The target is an Activator of Hsp90 ATPase homologue 1/2-like C-terminal domain-containing protein, possibly just one domain of it. Its binding site spans strands, short helices and connecting loops, and mixes hydrophobic with charged side chains.

Target sequence: MELHQDIVRREVVLDADLDTAWSALASADGLQTWLAESVDVEIAPGAKGTITDHDGVVRDATVEEVVPGRRVALRWAASGHEPTVVDLTLEPLGDDRTRLVVVEVPAAVVHAVSTQLVIAGTSAFRGPALVAA

The binder is a nanobody, numbered sequentially rather than by an antibody scheme.

Starting sequence: QVQLVESGGGLVQPGRSLRLSCAASGYTFGIFRSAWYRQAPGKQRELVASIWPFDTINYADSVKGRFTISRDNGKNTVYLQMNSLKPEDTAVYYCNVGRNRYWGQGTQVTVSS

Folding the sequences together gives this model.
Amino acid sequence: MELHQDIVRREVVLDADLDTAWSALASADGLQTWLAESVDVEIAPGAKGTITDHDGVVRDATVEEVVPGRRVALRWAASGHEPTVVDLTLEPLGDDRTRLVVVEVPAAVVHAVSTQLVIAGTSAFRGPALVAA
Amino acid sequence: QVQLVESGGGLVQPGRSLRLSCAASGYTFGIFRSAWYRQAPGKQRELVASIWPFDTINYADSVKGRFTISRDNGKNTVYLQMNSLKPEDTAVYYCNVGRNRYWGQGTQVTVSS
Repeated sequence: MELHQDIVRREVVLDADLDTAWSALASADGLQTWLAESVDVEIAPGAKGTITDHDGVVRDATVEEVVPGRRVALRWAASGHEPTVVDLTLEPLGDDRTRLVVVEVPAAVVHAVSTQLVIAGTSAFRGPALVAA
Repeated sequence: QVQLVESGGGLVQPGRSLRLSCAASGYTFGIFRSAWYRQAPGKQRELVASIWPFDTINYADSVKGRFTISRDNGKNTVYLQMNSLKPEDTAVYYCNVGRNRYWGQGTQVTVSS
């Protein structure tokens, strides 16, 4: 596996405690406030549906993991494109602040590493180097 | 609880500029889509500009090149810089955060000789 595959990593610090930040990941309505134009998939492990980004690109999506209060992982693909896995994680920072970390990786590499979310339409951003087992 | 307070509206002559501000309390704009909409009398509310997390920005064709949306996450404030104002820009301008979740009360912009 090449260490320089296109991994997109973004993070933002929210002025919100963990429970409030979790509400932005825990449901389709929450994700529509920041992630995408529309989210038509239940945020539950194994759920399938579609997510339409702010440019109107429709992606078929599967929710792969939900760790309540901490993490949502999505697998998605636009028509004719290879799938990626997107990982949304929350890190409490104290003082009613929470870090949201978003990582997207090609699905082909997901077996060796944890995965994180990419915001559609952003420039590619290389994340931390992956560690081979 | 999120409250949005718009300011910066007013009466100006064509060709002049205004800067609208939308200050949010109790929340960071760093995660949420934020936008400005406007509604002229007898017309439907229309999107003017939006800013998404990680700085993706969209503009209505009618304002592209004249208006600039920006945000200051440290102040939880979203701005709309409106240059080269025209009479057709006359409307109530509304701040919107979180898609359908939070709306301001609106601020009047009137562009007239």

All structures and binding effects described here come from computation, not from experiments. Each mutant is made from the parent sequence, the best design so far, and compared with it.

## Mutant 1

Problem: Binder Thr28, in CDR1, rests against target Leu14 and Asp15. What does Thr28Leu do?

Solution: It is predicted to strengthen binding and joins the parent sequence. Leu28 instead contacts the target's helical Thr20 and Ala21, where a longer, nonpolar side chain probably buries more surface.

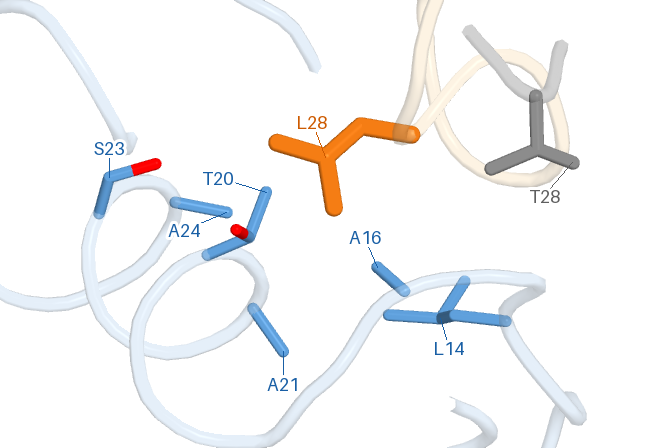
Thr28Leu near target Leu14, Thr20 and Ala21, with the old binder overlaid on the new pose (old side chain gray, new orange, target residues blue). Here and below, any dashes link polar atoms that lie close in one sampled model; only those that persist from model to model count as bonds in the text.

## Mutant 2

Problem: In CDR3, Gly98 grazes target Thr33, while Arg101 lies against Thr33 and hydrogen-bonds to the target's Asp29 backbone. How does Gly98Glu/Arg101Tyr fare?

Solution: Predicted binding weakens sharply, and no reliable pose emerges. Glutamate may crowd the loop or bring negative charge too near acidic target residues, but the two edits cannot be separated.

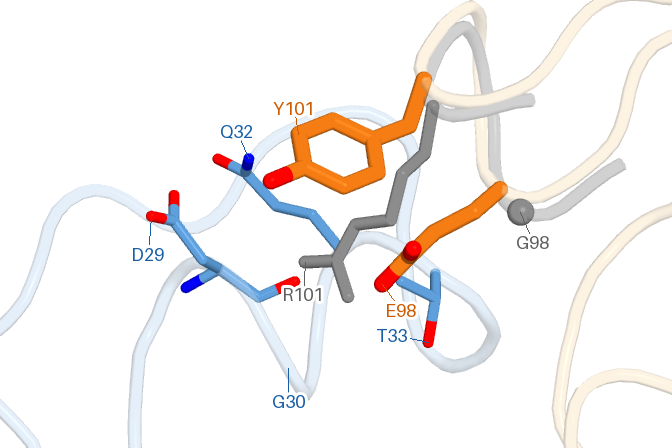
Gly98Glu/Arg101Tyr overlaid on the parent's pose, near target Asp29, Gln32 and Thr33.

## Mutant 3

Problem: Binder Pro53, in CDR2, sits against target Trp34. What follows from Pro53Val?

Solution: The edit is predicted to strengthen binding and is carried forward. Val53 still touches Trp34, and binder Ile31 loses target Val12, so the contacts do not explain the gain. Removing proline's ring may let the loop settle better.

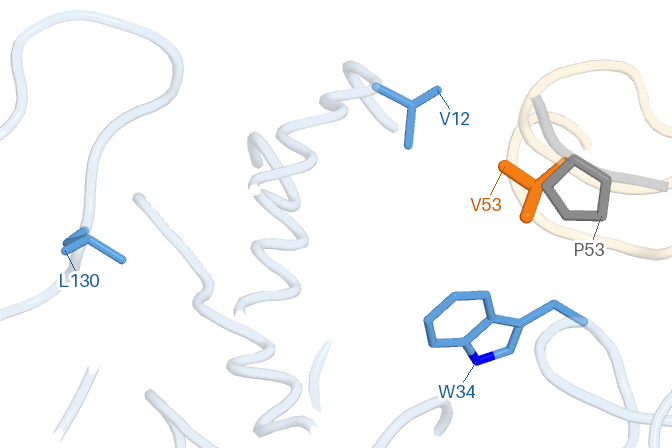
Pro53Val with target Val12 and Trp34.

## Mutant 4

Problem: Binder Ile31, in CDR1, nestles among target Leu14, Trp34 and Leu100. What is the effect of Ile31Gln?

Solution: A large weakening of binding is predicted. Gln31 touches target Val12 and Leu14 but loses Trp34 and Leu100. A polar amide probably suits this hydrophobic pocket poorly, and new contacts from binder Phe29 and Trp52 do not compensate.

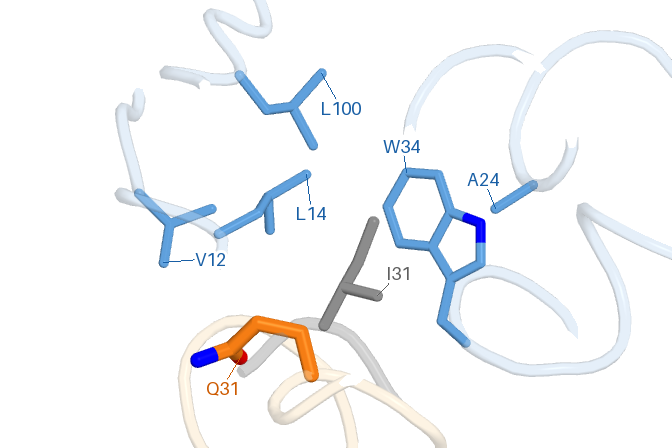
Ile31Gln among target Val12, Leu14, Trp34 and Leu100.

## Mutant 5

Problem: Binder Phe54, in CDR2, covers the target's strand residues Arg10, Glu11, Val12 and Val102. What happens with Phe54Leu?

Solution: The mutant is predicted to bind far more weakly, and its placement is uncertain. Leucine is also hydrophobic, which suggests that this surface needs the breadth of an aromatic ring.

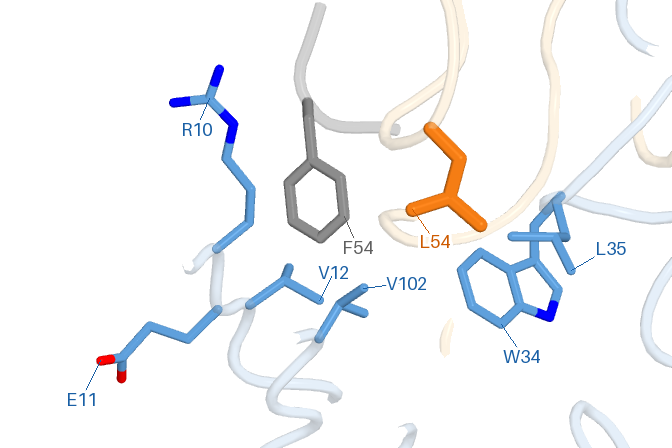
Phe54Leu overlaid on the parent's pose, near target Arg10, Glu11, Val12 and Val102.

## Mutant 6

Problem: Binder Phe32, in CDR1, touches target Thr33, and Phe54 lies on the strand patch around target Val12. What does Phe32Tyr/Phe54Gln do?

Solution: The pair is predicted to weaken binding greatly, leaving no dependable pose. Losing the ring at 54 is the likelier cause, given mutant 5, though this mutant alone cannot establish that.

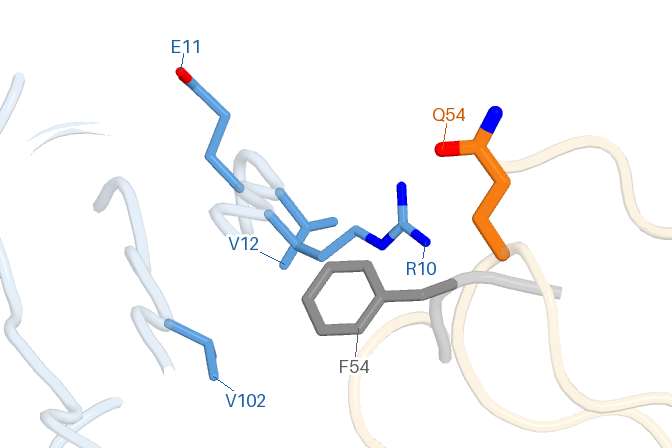
Phe54Gln overlaid on the parent's pose, near target Arg10, Val12 and Val102.

## Mutant 7

Problem: Phe54Tyr adds a hydroxyl to the binder ring that contacts target Arg10, Glu11, Val12 and Val102. How does binding respond?

Solution: It is predicted to weaken severely. Tyr54 retains only Arg10. Being aromatic is evidently not enough: a hydroxyl at the ring's tip may be hard to accommodate beside the valines.

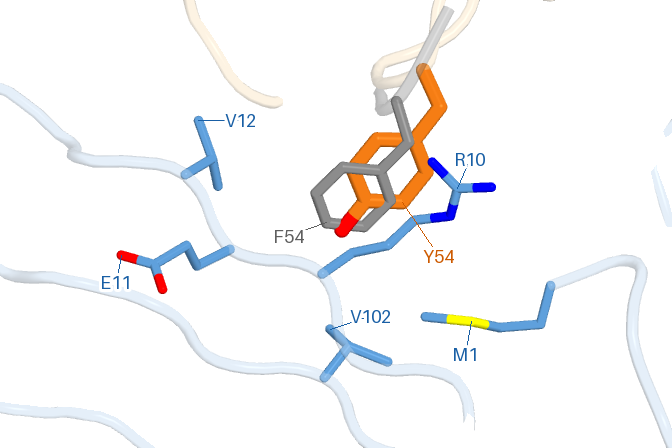
Phe54Tyr with target Arg10, Glu11, Val12 and Val102.

## Mutant 8

Problem: Binder Arg101 leans on target Thr33. What comes of Arg101Gln?

Solution: Predicted binding weakens, and Gln101 only brushes Thr33. The shorter side chain probably covers less of this helix, and it gives up a positive charge near target Asp29.

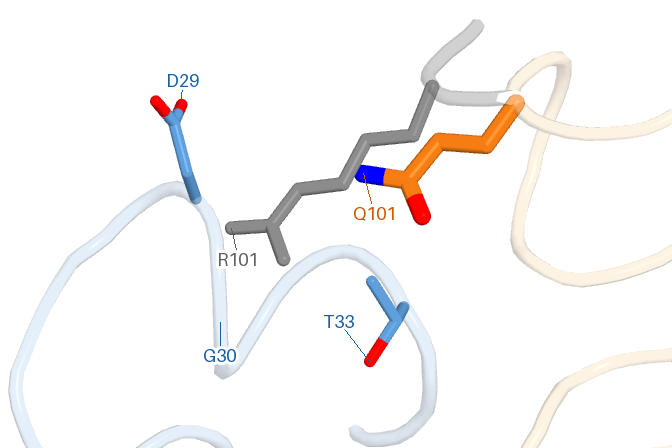
Arg101Gln near target Asp29, Gly30 and Thr33.

## Mutant 9

Problem: Binder Ile31 occupies the pocket formed by target Leu14, Trp34 and Leu100. How does Ile31Ser compare?

Solution: It is predicted to weaken binding greatly, with no trustworthy pose. Small, polar serine would presumably leave the pocket underfilled.

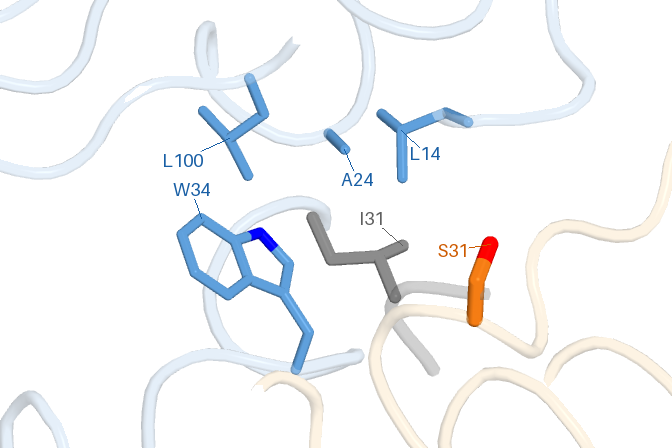
Ile31Ser with target Leu14, Trp34 and Leu100.

## Mutant 10

Problem: Binder Gly30, in CDR1, skims target Val12 and Leu14, and Gly98 skims target Thr33. What does Gly30Tyr/Gly98Asp bring?

Solution: Much weaker binding is predicted, and the binder cannot be placed with confidence. Either glycine may provide clearance or a needed backbone shape. As in mutant 2, position 98 turns acidic, but it never changes alone.

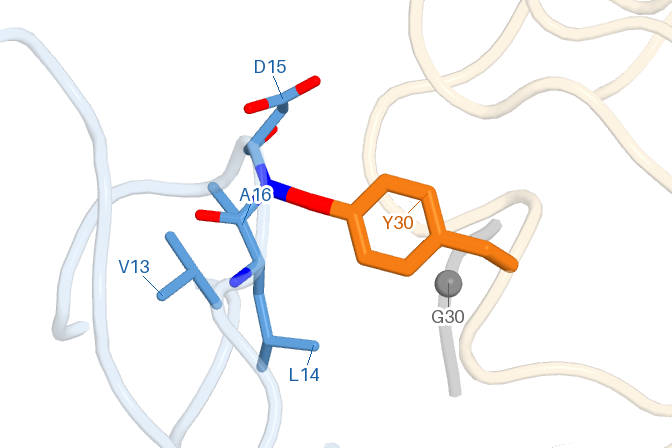
Gly30Tyr beside target Leu14, Asp15 and Ala16.

## Mutant 11

Problem: In CDR3, Arg99 touches target Gln32, forms a salt bridge with Glu37 and hydrogen-bonds to its backbone. Binder Arg101 contacts target Thr33. What is the result of Arg99Phe/Arg101Tyr?

Solution: Predicted binding is essentially unchanged, so the parent sequence stays. Phe99 spreads over target Thr33, Trp34, Ala36 and Glu37. Tyr101 keeps Thr33 and hydrogen-bonds to target Asp29 and Gln32, while binder Asn100 bonds to Glu37. These gains may offset the lost salt bridge. Since Tyr101 is tolerated here, Gly98Glu becomes the stronger suspect in mutant 2.

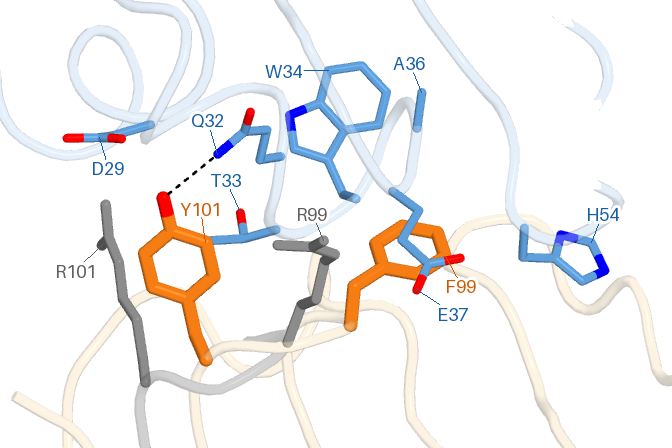
Arg99Phe/Arg101Tyr with target Asp29, Gln32, Thr33, Trp34 and Glu37.

## Mutant 12

Problem: Binder Tyr27, in CDR1, rests on target Thr20. What does Tyr27His change?

Solution: Binding is predicted to stay about the same, and the edit is not kept. His27 retains Thr20 and hydrogen-bonds to the target's Asp15 backbone. However, binder Leu28 loses target Ala16 and Ile31 loses target Leu100, perhaps cancelling the benefit.

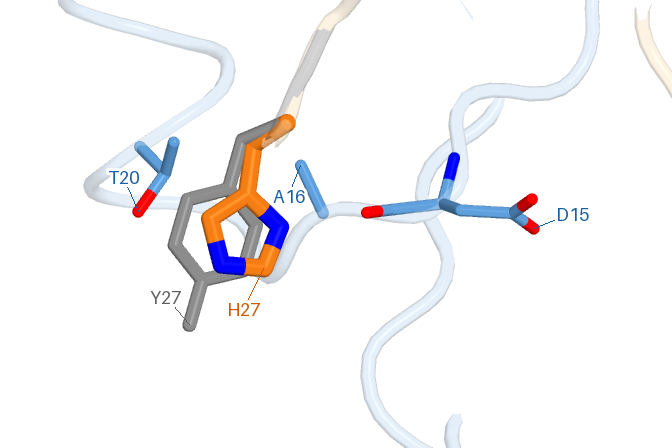
Tyr27His near target Asp15, Ala16 and Thr20.

## Mutant 13

Problem: Binder Phe32 lies against target Thr33. How does Phe32Tyr fare alone?

Solution: No real change in binding is predicted, and the parent sequence stands. Tyr32 keeps the same contact, apparently with room for its hydroxyl. This points to Phe54Gln as the damaging edit in mutant 6.

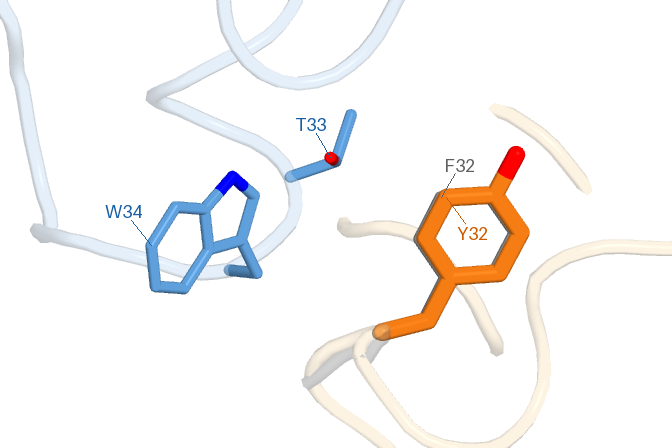
Phe32Tyr beside target Thr33 and Trp34.

## Mutant 14

Problem: Ile31Phe places a ring where binder Ile31 meets target Leu14, Trp34 and Leu100. What happens?

Solution: Predicted binding holds level, so Ile31 stays. Phe31 keeps those partners and adds target Val12 and Ala24. Binder Arg33 gains a salt bridge with target Glu37, while Leu28 loses target Thr20. The pocket seems to accept a larger hydrophobic group without rewarding it.

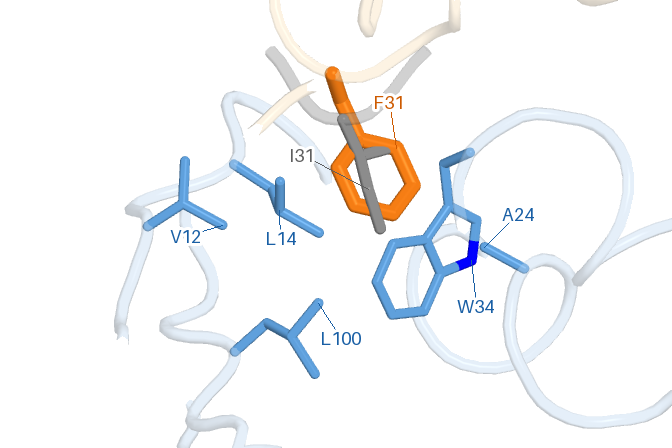
Ile31Phe among target Val12, Leu14, Ala24, Trp34 and Leu100.

## Mutant 15

Problem: Binder Asn58, in CDR2, scarcely reaches the target's loop residues His54 and Asp55. What is the effect of Asn58His?

Solution: The edit is predicted to be neutral for binding and is left behind. His58 contacts and hydrogen-bonds to target His54. At the interface's edge, such a bond may merely replace one with water.

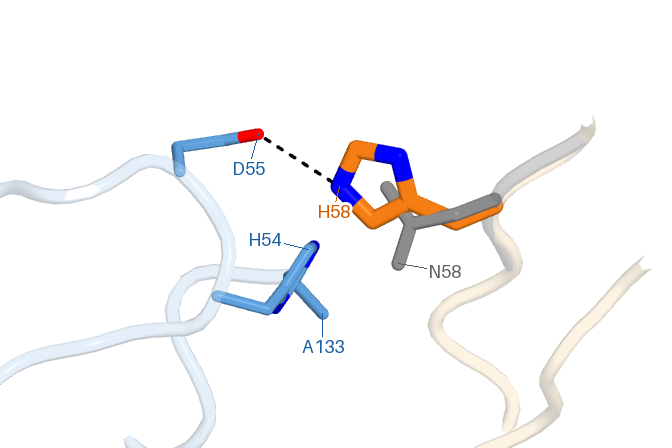
Asn58His near target His54 and Asp55.

## Mutant 16

Problem: Binder Phe54 covers target Arg10, Glu11, Val12 and Val102, while Arg99 touches target Gln32 and pairs with Glu37. What does Phe54Trp/Arg99Gly do?

Solution: The pair is predicted to strengthen binding, and both edits enter the parent sequence. Trp54 keeps phenylalanine's partners, adds target Trp34 and hydrogen-bonds to the Glu11 backbone. Unlike tyrosine, it may offer extra nonpolar surface with a well-placed donor. Gly99 makes little contact, but binder Arg33 takes over the salt bridge to target Glu37, which binder Trp52 now touches too. Neither edit can be credited alone.

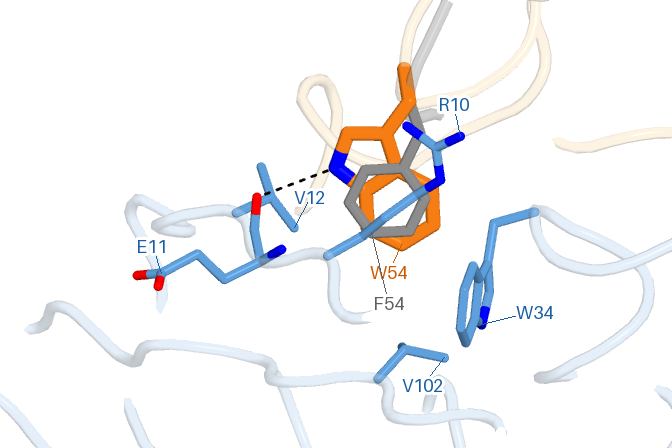
Phe54Trp with target Arg10, Glu11, Val12, Trp34 and Val102.

## Mutant 17

Problem: Binder Arg33, in CDR1, forms a backbone-to-backbone hydrogen bond with target Thr33 and a salt bridge with Glu37. Binder Gly98 grazes Thr33. How does Arg33Lys/Gly98Gln compare?

Solution: Binding is predicted to weaken sharply. Lys33 preserves both interactions and Gln98 presses against Thr33, but binder Ile31 loses target Leu100 and Arg101 loses its bond to the target's Asp29 backbone. A side chain at 98, even an uncharged one, may nudge the binder out of place, though lysine could also contribute.

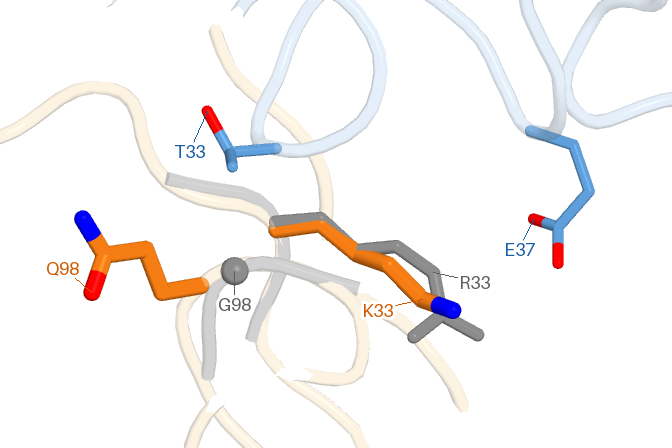
Arg33Lys/Gly98Gln near target Thr33 and Glu37.

## Mutant 18

Problem: Binder Leu28 contacts target Leu14 and Thr20, and Ile31 contacts target Leu14, Trp34 and Leu100. What follows from Leu28Asn/Ile31Val?

Solution: A large loss of binding strength is predicted. Asn28 only grazes target Asp15, and Val31 no longer reaches Leu100. Both edits reduce hydrophobic coverage, so either could be responsible. New contacts from binder Phe29 and Asn58 do not make up for them.

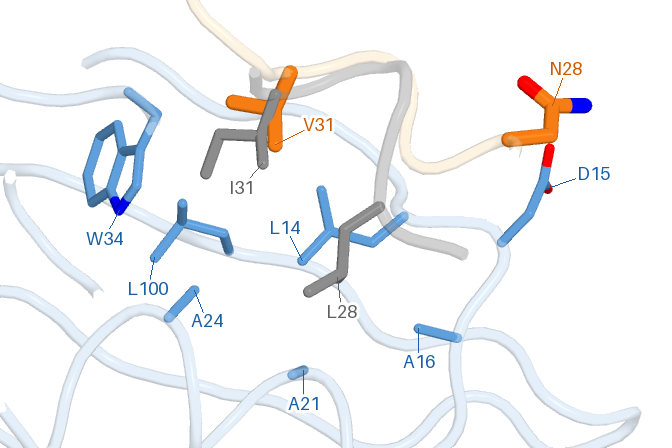
Leu28Asn/Ile31Val with target Leu14, Asp15, Trp34 and Leu100.

## What the target wants

The best design is mutant 16, carrying Thr28Leu/Pro53Val/Phe54Trp/Arg99Gly. It is predicted to bind far more strongly than the starting nanobody, with a confidently modelled interface.

Final sequence: QVQLVESGGGLVQPGRSLRLSCAASGYLFGIFRSAWYRQAPGKQRELVASIWVWDTINYADSVKGRFTISRDNGKNTVYLQMNSLKPEDTAVYYCNVGGNRYWGQGTQVTVSS

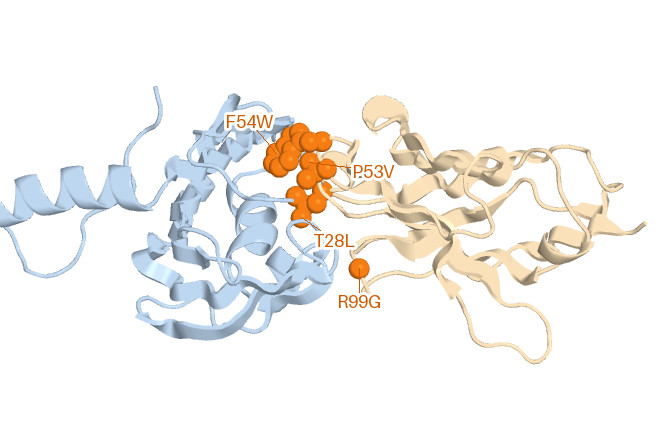
The final complex, with the target pale blue, the binder pale orange and side chains that differ from the start as orange spheres.

The predictions favor hydrophobic coverage of the target surface around Val12, Leu14 and Trp34. Binder position 31 suits isoleucine or phenylalanine, large enough to reach target Leu100. Position 54 suits phenylalanine or tryptophan, the latter tried only alongside Gly99. Leucine is preferred to threonine at 28, and valine to proline at 53, beside Trp52, which also lies on target Trp34.

On the polar side, the favored design anchors binder Arg33 to target Thr33 and Glu37. Position 101 seems to need a long side chain against Thr33: arginine, or tyrosine when paired with Phe99. Arg99 is replaceable in the combinations tried, and the edits at 27, 32 and 58 make little predicted difference.

The predictions argue against small or polar residues at 31, against leucine, tyrosine and probably glutamine at 54, and against glutamine at 101. Gly98, and more tentatively Gly30, are best left alone, although the evidence for both comes only from paired edits.